Engineer: The target is an Hpt domain-containing protein from Calditrichota: MHDTIIDQQELMERIGGDMELLEELLELFEEDYPELLASIQHAIEIQDGESLKRSAHTLKGAVGNFAALKAHALAFELEKKGEAGDFSDASTLLTQLESAIHEFKDALKALAPSV

The starting nanobody, numbered sequentially along its chain, is: QVQLQESGGGLVQAGGSLRLSCAASGTISRINTMGWYRQAPGKEREFVATITRDGSTDYADSVKGRFTISRDNAKNTVYLQMNSLKPEDTAVYYCAVSLVPGPFPDDYAHYWGQGTQVTVSS

Predicted structure:
């Protein structure tokens, strides 16, 4: 289980030290993630495994851009549950994922206050 | 901010060819990987092809040997040459862009075009 909020070395390598790129990536994420979370919540509510898999897969990619290891692992757990059609603990995992997203966003703001 | 505009879609008979183009505008200096996805009616959007800034390409198995992706970095334009088209290729084709190196992680792209319809009649 990854408890690491952000792998800062990996993040800096990925963005080449370009803090303006980091700001743009975070802005794009802020625009995208609420709909992805809502889709995950809805998929759990109606027990739609295919929708859960797709939405979690996309969110996993989005958070992966920031080397957000904890959020990435939680999104991957939800993706696997969608694949399996297994909704046990899915709401708990979603709550943990939402918390992990807030954690890494706060960490990014500490690295780049203009973000 | 990057804007993507696809063109080149249309109606073609099976066995025919089309060439799609996608021009990027705006803050284009950070564009890295460009690619194409498609979505047929009632189906999920699926990967078609990618090309990295340095020219490395990848293709979905269903299009290998028939489709060729290329890019013109000076024009910030990506192309998809589609040959030997089949009715199964009928879909809306979307241009996709990533600002970070490498393939689209987990099919995630930072920018998407509005799509261009390709219809292949039998």
């Amino acid at each position: 289980m990854h408890d690491t909020i952000i792998d800062q070395q990996e993040l800096m390598e990925r963005i080449g030290g370009d803090m303006e790129l980091l700001e743009e990536l975070l802005e794009l994420f802020e625009e995208d993630y609420p709909e992805l979370l809502a889709s995950i919540q809805h998929a759990i509510e109606i027990q739609d495994g295919e929708s859960l898999k797709r939405s979690a897969h996309t969110l996993k990619g989005a958070v992966g851009n920031f080397a957000a290891l904890k959020a990435h692992a939680l999104a991957f757990e939800l993706e696997k549950k969608g694949e399996a059609g297994d909704f046990s603990d899915a709401s708990t995992l979603l709550t943990q994922l939402e918390s992990a997203i807030h954690e890494f966003k706060d960490a990014l703001k500490a690295l780049a206050p203009s973000v | 901010q990057v804007q993507l505009q696809e063109s080149g879609g249309g109606l073609v008979q099976a066995g025919g060819s089309l060439r799609l183009s996608c021009a990027a505008s705006g803050t284009i200096s950070r564009i890295n990987t460009m690619g194409w996805y498609r979505q047929a009616p009632g189906k999920e959007r699926e990967f078609v092809a990618t090309i990295t800034r340095d020219g490395s390409t990848d293709y979905a198995d269903s299009v290998k040997g028939r489709f060729t992706i290329s890019r013109d970095n000076a024009k910030n334009t990506v192309y998809l040459q589609m040959n030997s088209l089949k009715p199964e290729d009928t879909a809306v084709y979307y241009c996709a862009v990533s600002l970070v190196p490498g393939p689209f992680p987990d099919d995630y792209a930072h920018y998407w075009g509005q799509g261009t319809q390709v219809t292949v009649s039998s």

Analyst: All structures and binding outcomes here are computed predictions, not measurements.

Engineer: What does the nanobody edit L99→F do?

Analyst: L99, in CDR3, rests against the target's helical residues L21, E24 and L25. The edit is expected to hurt badly. No reliable binding pose emerges, perhaps because the ring is too bulky for this spot.

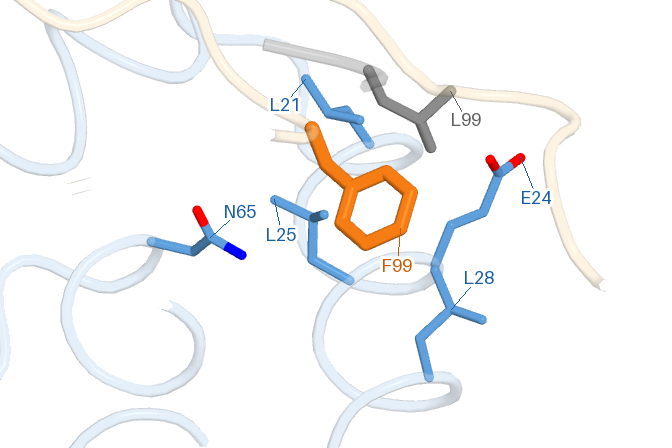
L99→F beside L21, E24 and L25, with the old side chain gray, the new one orange and target residues blue. These views use one predicted model apiece and draw its polar contacts as dashes; the discussion ignores those that don't recur across predictions.

Engineer: And Y108→S, also in CDR3?

Analyst: Y108 hydrogen-bonds to target D32 and lies against G61 and A62. Expect a much weaker binder, with no dependable pose. Serine keeps a hydroxyl but probably lacks the reach and covering surface of the ring.

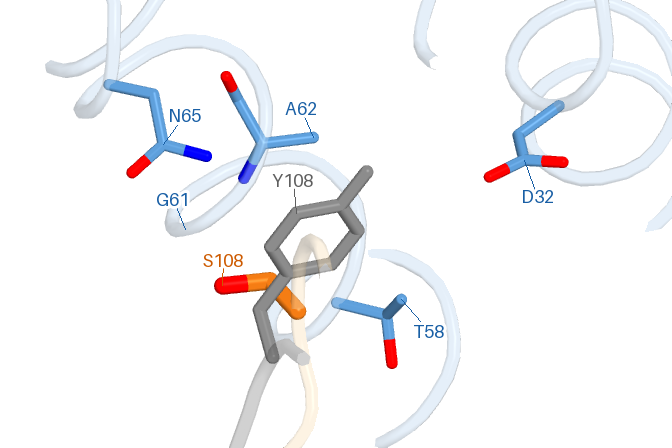
Y108→S with target D32, G61 and A62.

Engineer: What about H110→F?

Analyst: This CDR3 histidine touches target L25 and L28 and hydrogen-bonds to N65. The edit is expected to hurt greatly, and the pose becomes uncertain. Phenylalanine offers a ring but cannot make that bond, which may be the problem.

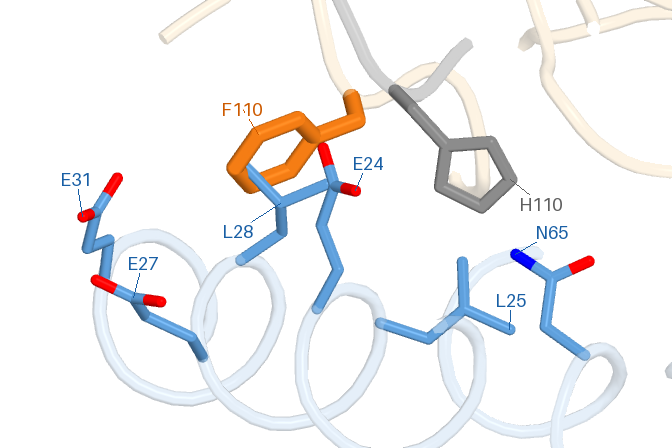
H110→F laid onto the earlier pose, with target L25, L28 and N65.

Engineer: How does L99→G fare?

Analyst: It removes the side chain lying on target L21, E24 and L25. A far weaker binder is expected, without a credible pose. Glycine likely leaves that greasy patch uncovered and loosens the loop.

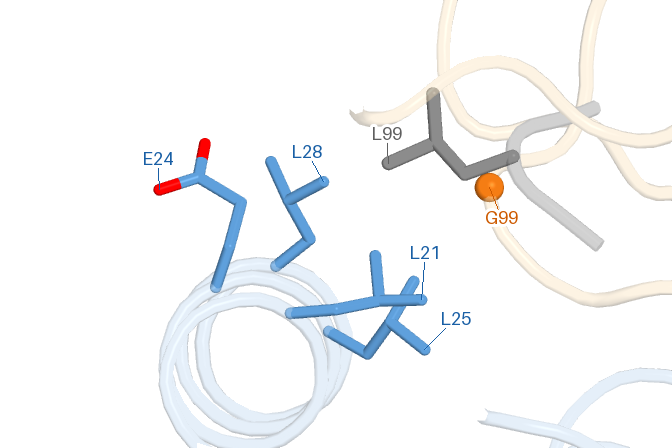
L99→G with target L21, E24 and L25.

Engineer: What happens with D107→L?

Analyst: D107, in CDR3, only grazes target H57. The edit is expected to help, and this variant becomes the incumbent. Leucine merely brushes target N65, but its neighbors adjust: V100 meets target L25, Y108 settles against D32, and P105 replaces D106 in making a backbone hydrogen bond to H57. D106 also stops resting on target H57 and K60. Shedding a negative charge near an acidic target may let the loop sit better.

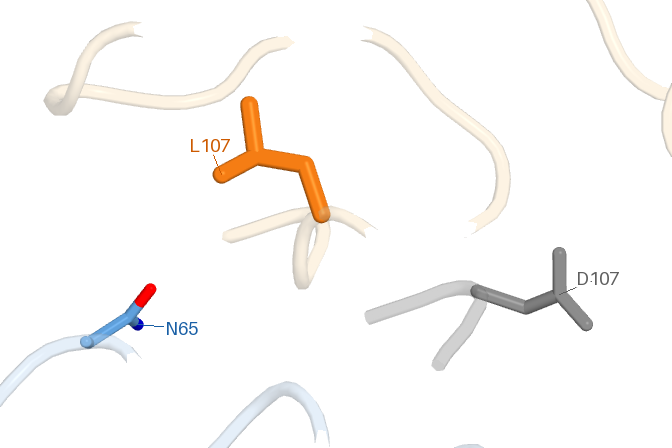
D107→L near target N65, with the old binder laid onto the new pose.

Engineer: With L107 in place, what about R30→T?

Analyst: R30, in CDR1, forms salt bridges with target D18, E20 and E24 and leans on E20 and L21. The variant is expected to be a weaker binder. Threonine only skims L21 and E24. New CDR3 contacts with target R14 and N65 apparently cannot offset losing the charge pairing and the P105 bond to H57.

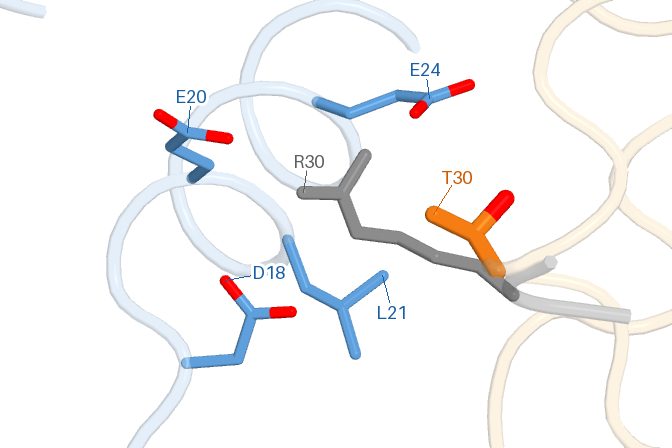
R30→T with target D18, E20, L21 and E24.

Engineer: And V100→Q?

Analyst: V100, in CDR3, sits against target R14 and L25. The edit is expected to hurt considerably. Glutamine hydrogen-bonds to the R14 backbone and touches L25 and N65, but P105 loses its bond to target H57. A larger, polar side chain may push the loop out of place.

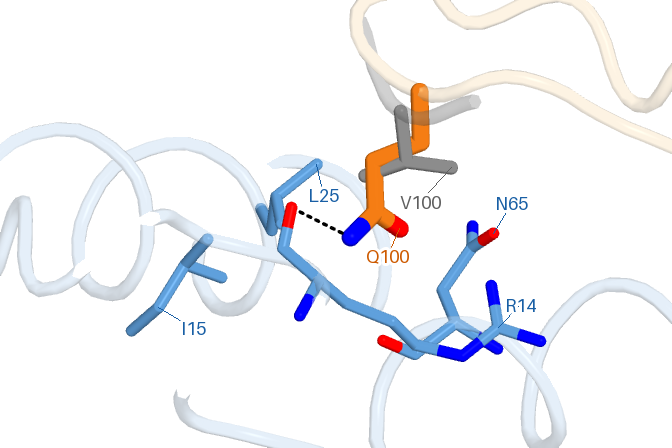
V100→Q with target R14, L25 and N65.

Engineer: What does V100→H give?

Analyst: Again it replaces the valine touching target R14 and L25, and a much weaker binder is expected. No convincing pose appears. Together with glutamine, this suggests the site prefers something compact and nonpolar.

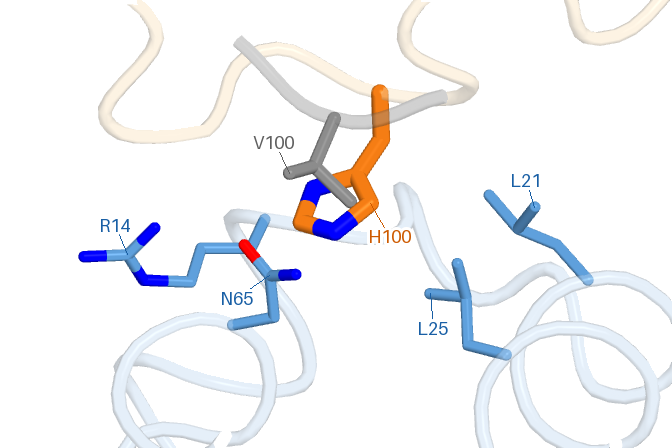
V100→H with target R14 and L25.

Engineer: How about P101→L?

Analyst: This CDR3 proline has only glancing contact with target R14. The edit is expected to hurt severely. L101 gains a backbone hydrogen bond to R14 and V100 reaches target N65, but P105 loses target H57 and Y111 leaves target L28. Proline's rigidity probably helps shape the loop.

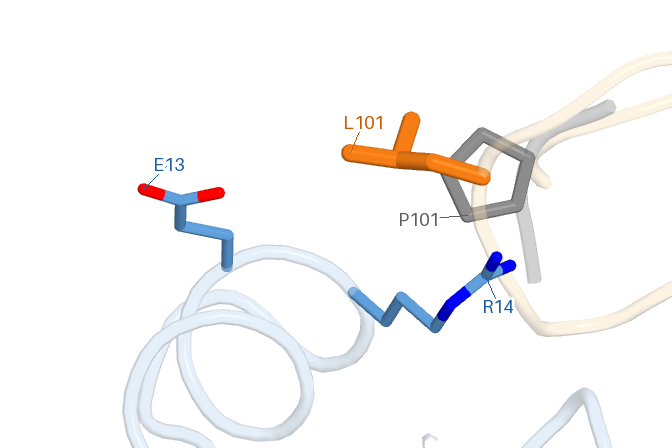
P101→L with target E13 and R14.

Engineer: What of D58→N, in CDR2?

Analyst: D58 has no lasting contact with the target. The variant is expected to bind more weakly. Asparagine makes none either, yet P105 loses its bond to target H57 and Y108 lies less closely against D32. The contacts don't explain how the effect travels.

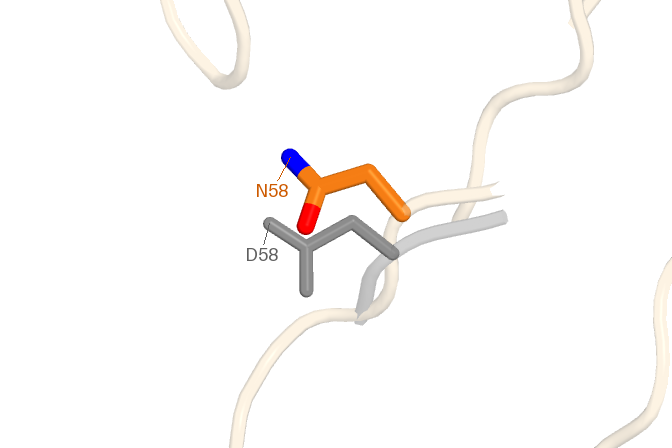
D58→N, with no target residue close enough to draw.

Engineer: And R30→S?

Analyst: It replaces the arginine paired with target D18, E20 and E24. Expect a far weaker binder. Serine scarcely reaches L21, and CDR3 adjusts as it does with threonine. The missing positive charge and length are the likely causes.

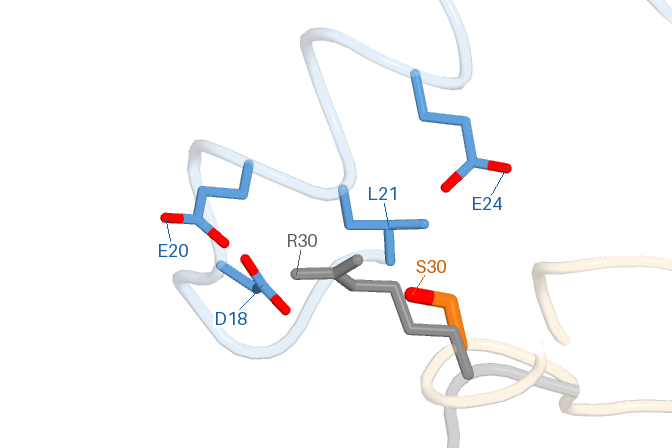
R30→S with target D18, E20, L21 and E24.

Engineer: What does L107→A do?

Analyst: L107 just brushes target N65. The edit is expected to help, making the alanine variant the incumbent. A107 has no persistent target contact and nothing else shifts, so contacts don't explain the gain. Possibly a small neutral residue suits the loop best.

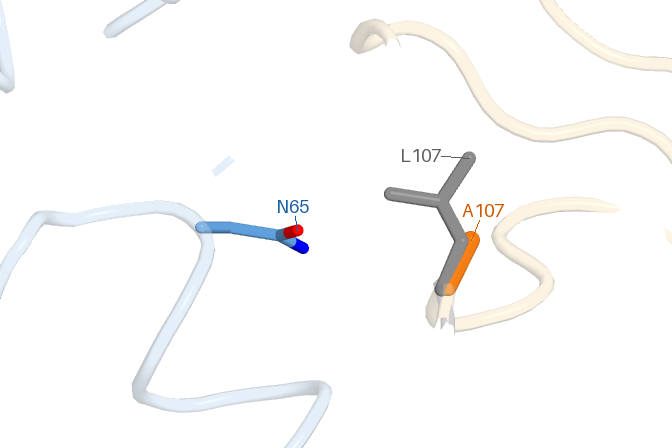
L107→A near target N65.

Engineer: With A107 carried forward, how does Y108→W do?

Analyst: Y108 now hydrogen-bonds to target D32 and lies against D32, T58, G61 and A62. The edit is expected to hurt substantially. Tryptophan keeps the bond and touches target L28, F29, A62, N65 and F66, but the whole pose moves. L99 leaves target L21, framework E44 leaves target R54, and R30 leans on target E24 instead of E20. The bigger ring seems to fit only by displacing the nanobody.

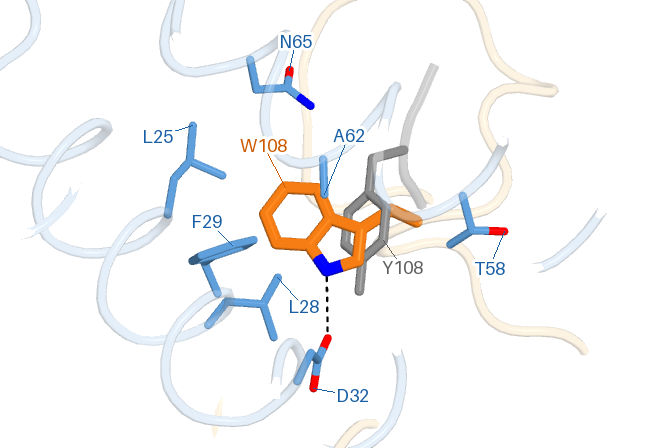
Y108→W with target L28, F29, D32, A62 and N65.

Engineer: What about L99→I?

Analyst: It swaps the leucine on target L21, E24 and L25 for its isomer. A much weaker binder is expected. Isoleucine touches the same residues, so the contacts give no explanation. Branching nearer the backbone may spoil the fit.

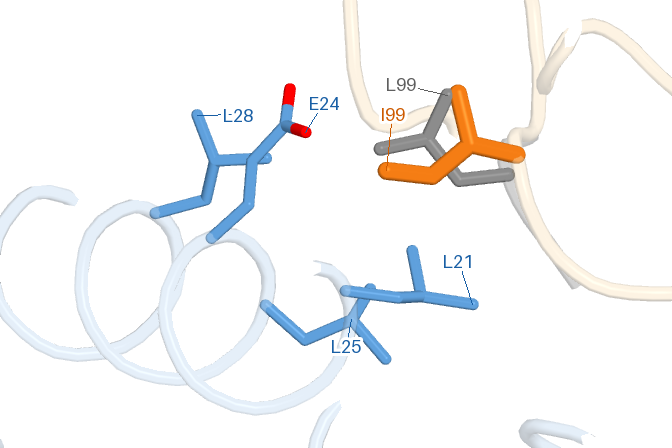
L99→I with target L21, E24 and L25.

Engineer: And Y108→S on this incumbent?

Analyst: The tyrosine bonds to target D32 and covers T58, G61 and A62. The edit is again expected to hurt badly, with no trustworthy pose. Alanine at 107 apparently doesn't make the ring dispensable.

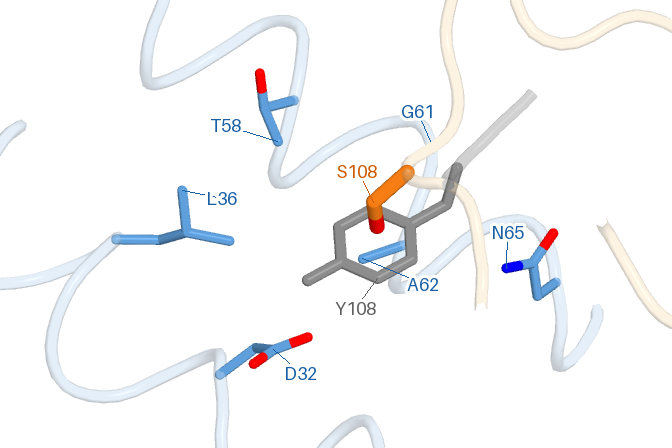
Y108→S with target D32, T58, G61 and A62.

Engineer: How does R30→I fare?

Analyst: Besides its salt bridges, R30 rests on target E20 and L21. The variant is expected to be a far weaker binder, and no clear pose forms. Isoleucine might suit L21, but like serine and threonine it cannot pair with the acidic cluster.

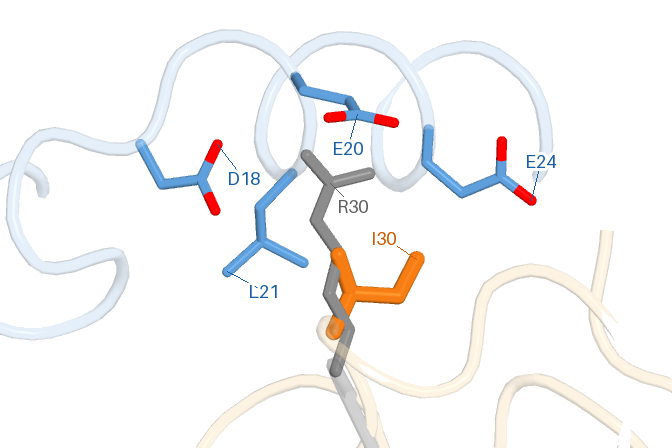
R30→I with target D18, E20, L21 and E24.

Engineer: What happens with H110→L?

Analyst: H110 lies on target L25 and L28 while bonding to N65. The edit is expected to hurt greatly, leaving the pose unresolved. As with phenylalanine, a purely hydrophobic side chain seems insufficient here.

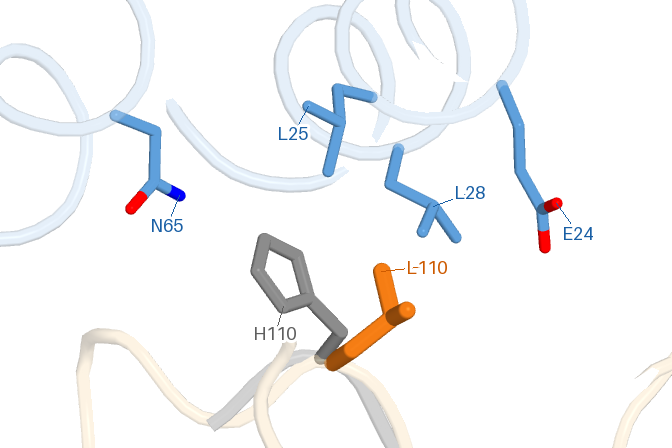
H110→L laid onto the earlier pose, with target L25, L28 and N65.

Engineer: And Y108→V?

Analyst: It replaces the tyrosine spanning target D32, T58, G61 and A62. A much weaker binder is expected, with no reliable pose. Valine is probably too short to cover that surface, and it cannot hydrogen-bond to D32.

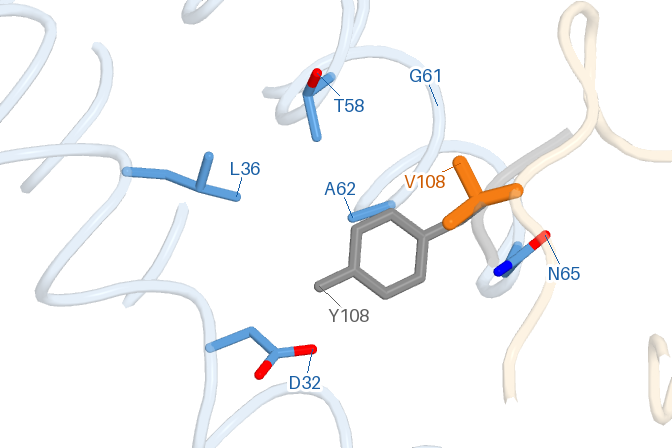
Y108→V with target D32, T58, G61 and A62.

Engineer: Which design comes out best?

Analyst: The one differing from the start only by D107→A. It is expected to be a much stronger binder than the start, though its modelled interface carries only moderate confidence.

Its sequence is: QVQLQESGGGLVQAGGSLRLSCAASGTISRINTMGWYRQAPGKEREFVATITRDGSTDYADSVKGRFTISRDNAKNTVYLQMNSLKPEDTAVYYCAVSLVPGPFPDAYAHYWGQGTQVTVSS

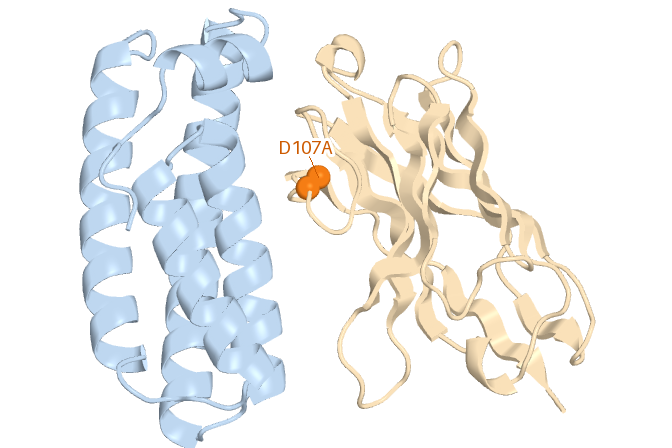
The final complex, with the target pale blue, the binder pale orange and the changed side chain as orange spheres.

Engineer: So what does this target want from a binder?

Analyst: The predictions favor a long, positive arginine at binder position 30, facing target D18, E20 and E24. In CDR3 they favor leucine at 99 and compact valine at 100, against the patch around target L21 and L25. Tyrosine at 108 covers target G61 and A62 while bonding to D32, and histidine at 110 combines contact with the target's leucines and a bond to N65. The binder's Y111, bonded to target E24, and P105, bonded through its backbone to H57, also contribute contacts, though no variant edits them.

Away from direct contact, the predictions favor a small neutral residue at 107 and keeping P101 and D58. They disfavor removing the charge at 30, reshaping 99, putting larger polar residues at 100, shrinking or enlarging 108, and making 110 purely hydrophobic. A new hydrogen bond or extra contact is not expected to pay when it disturbs the rest of the interface.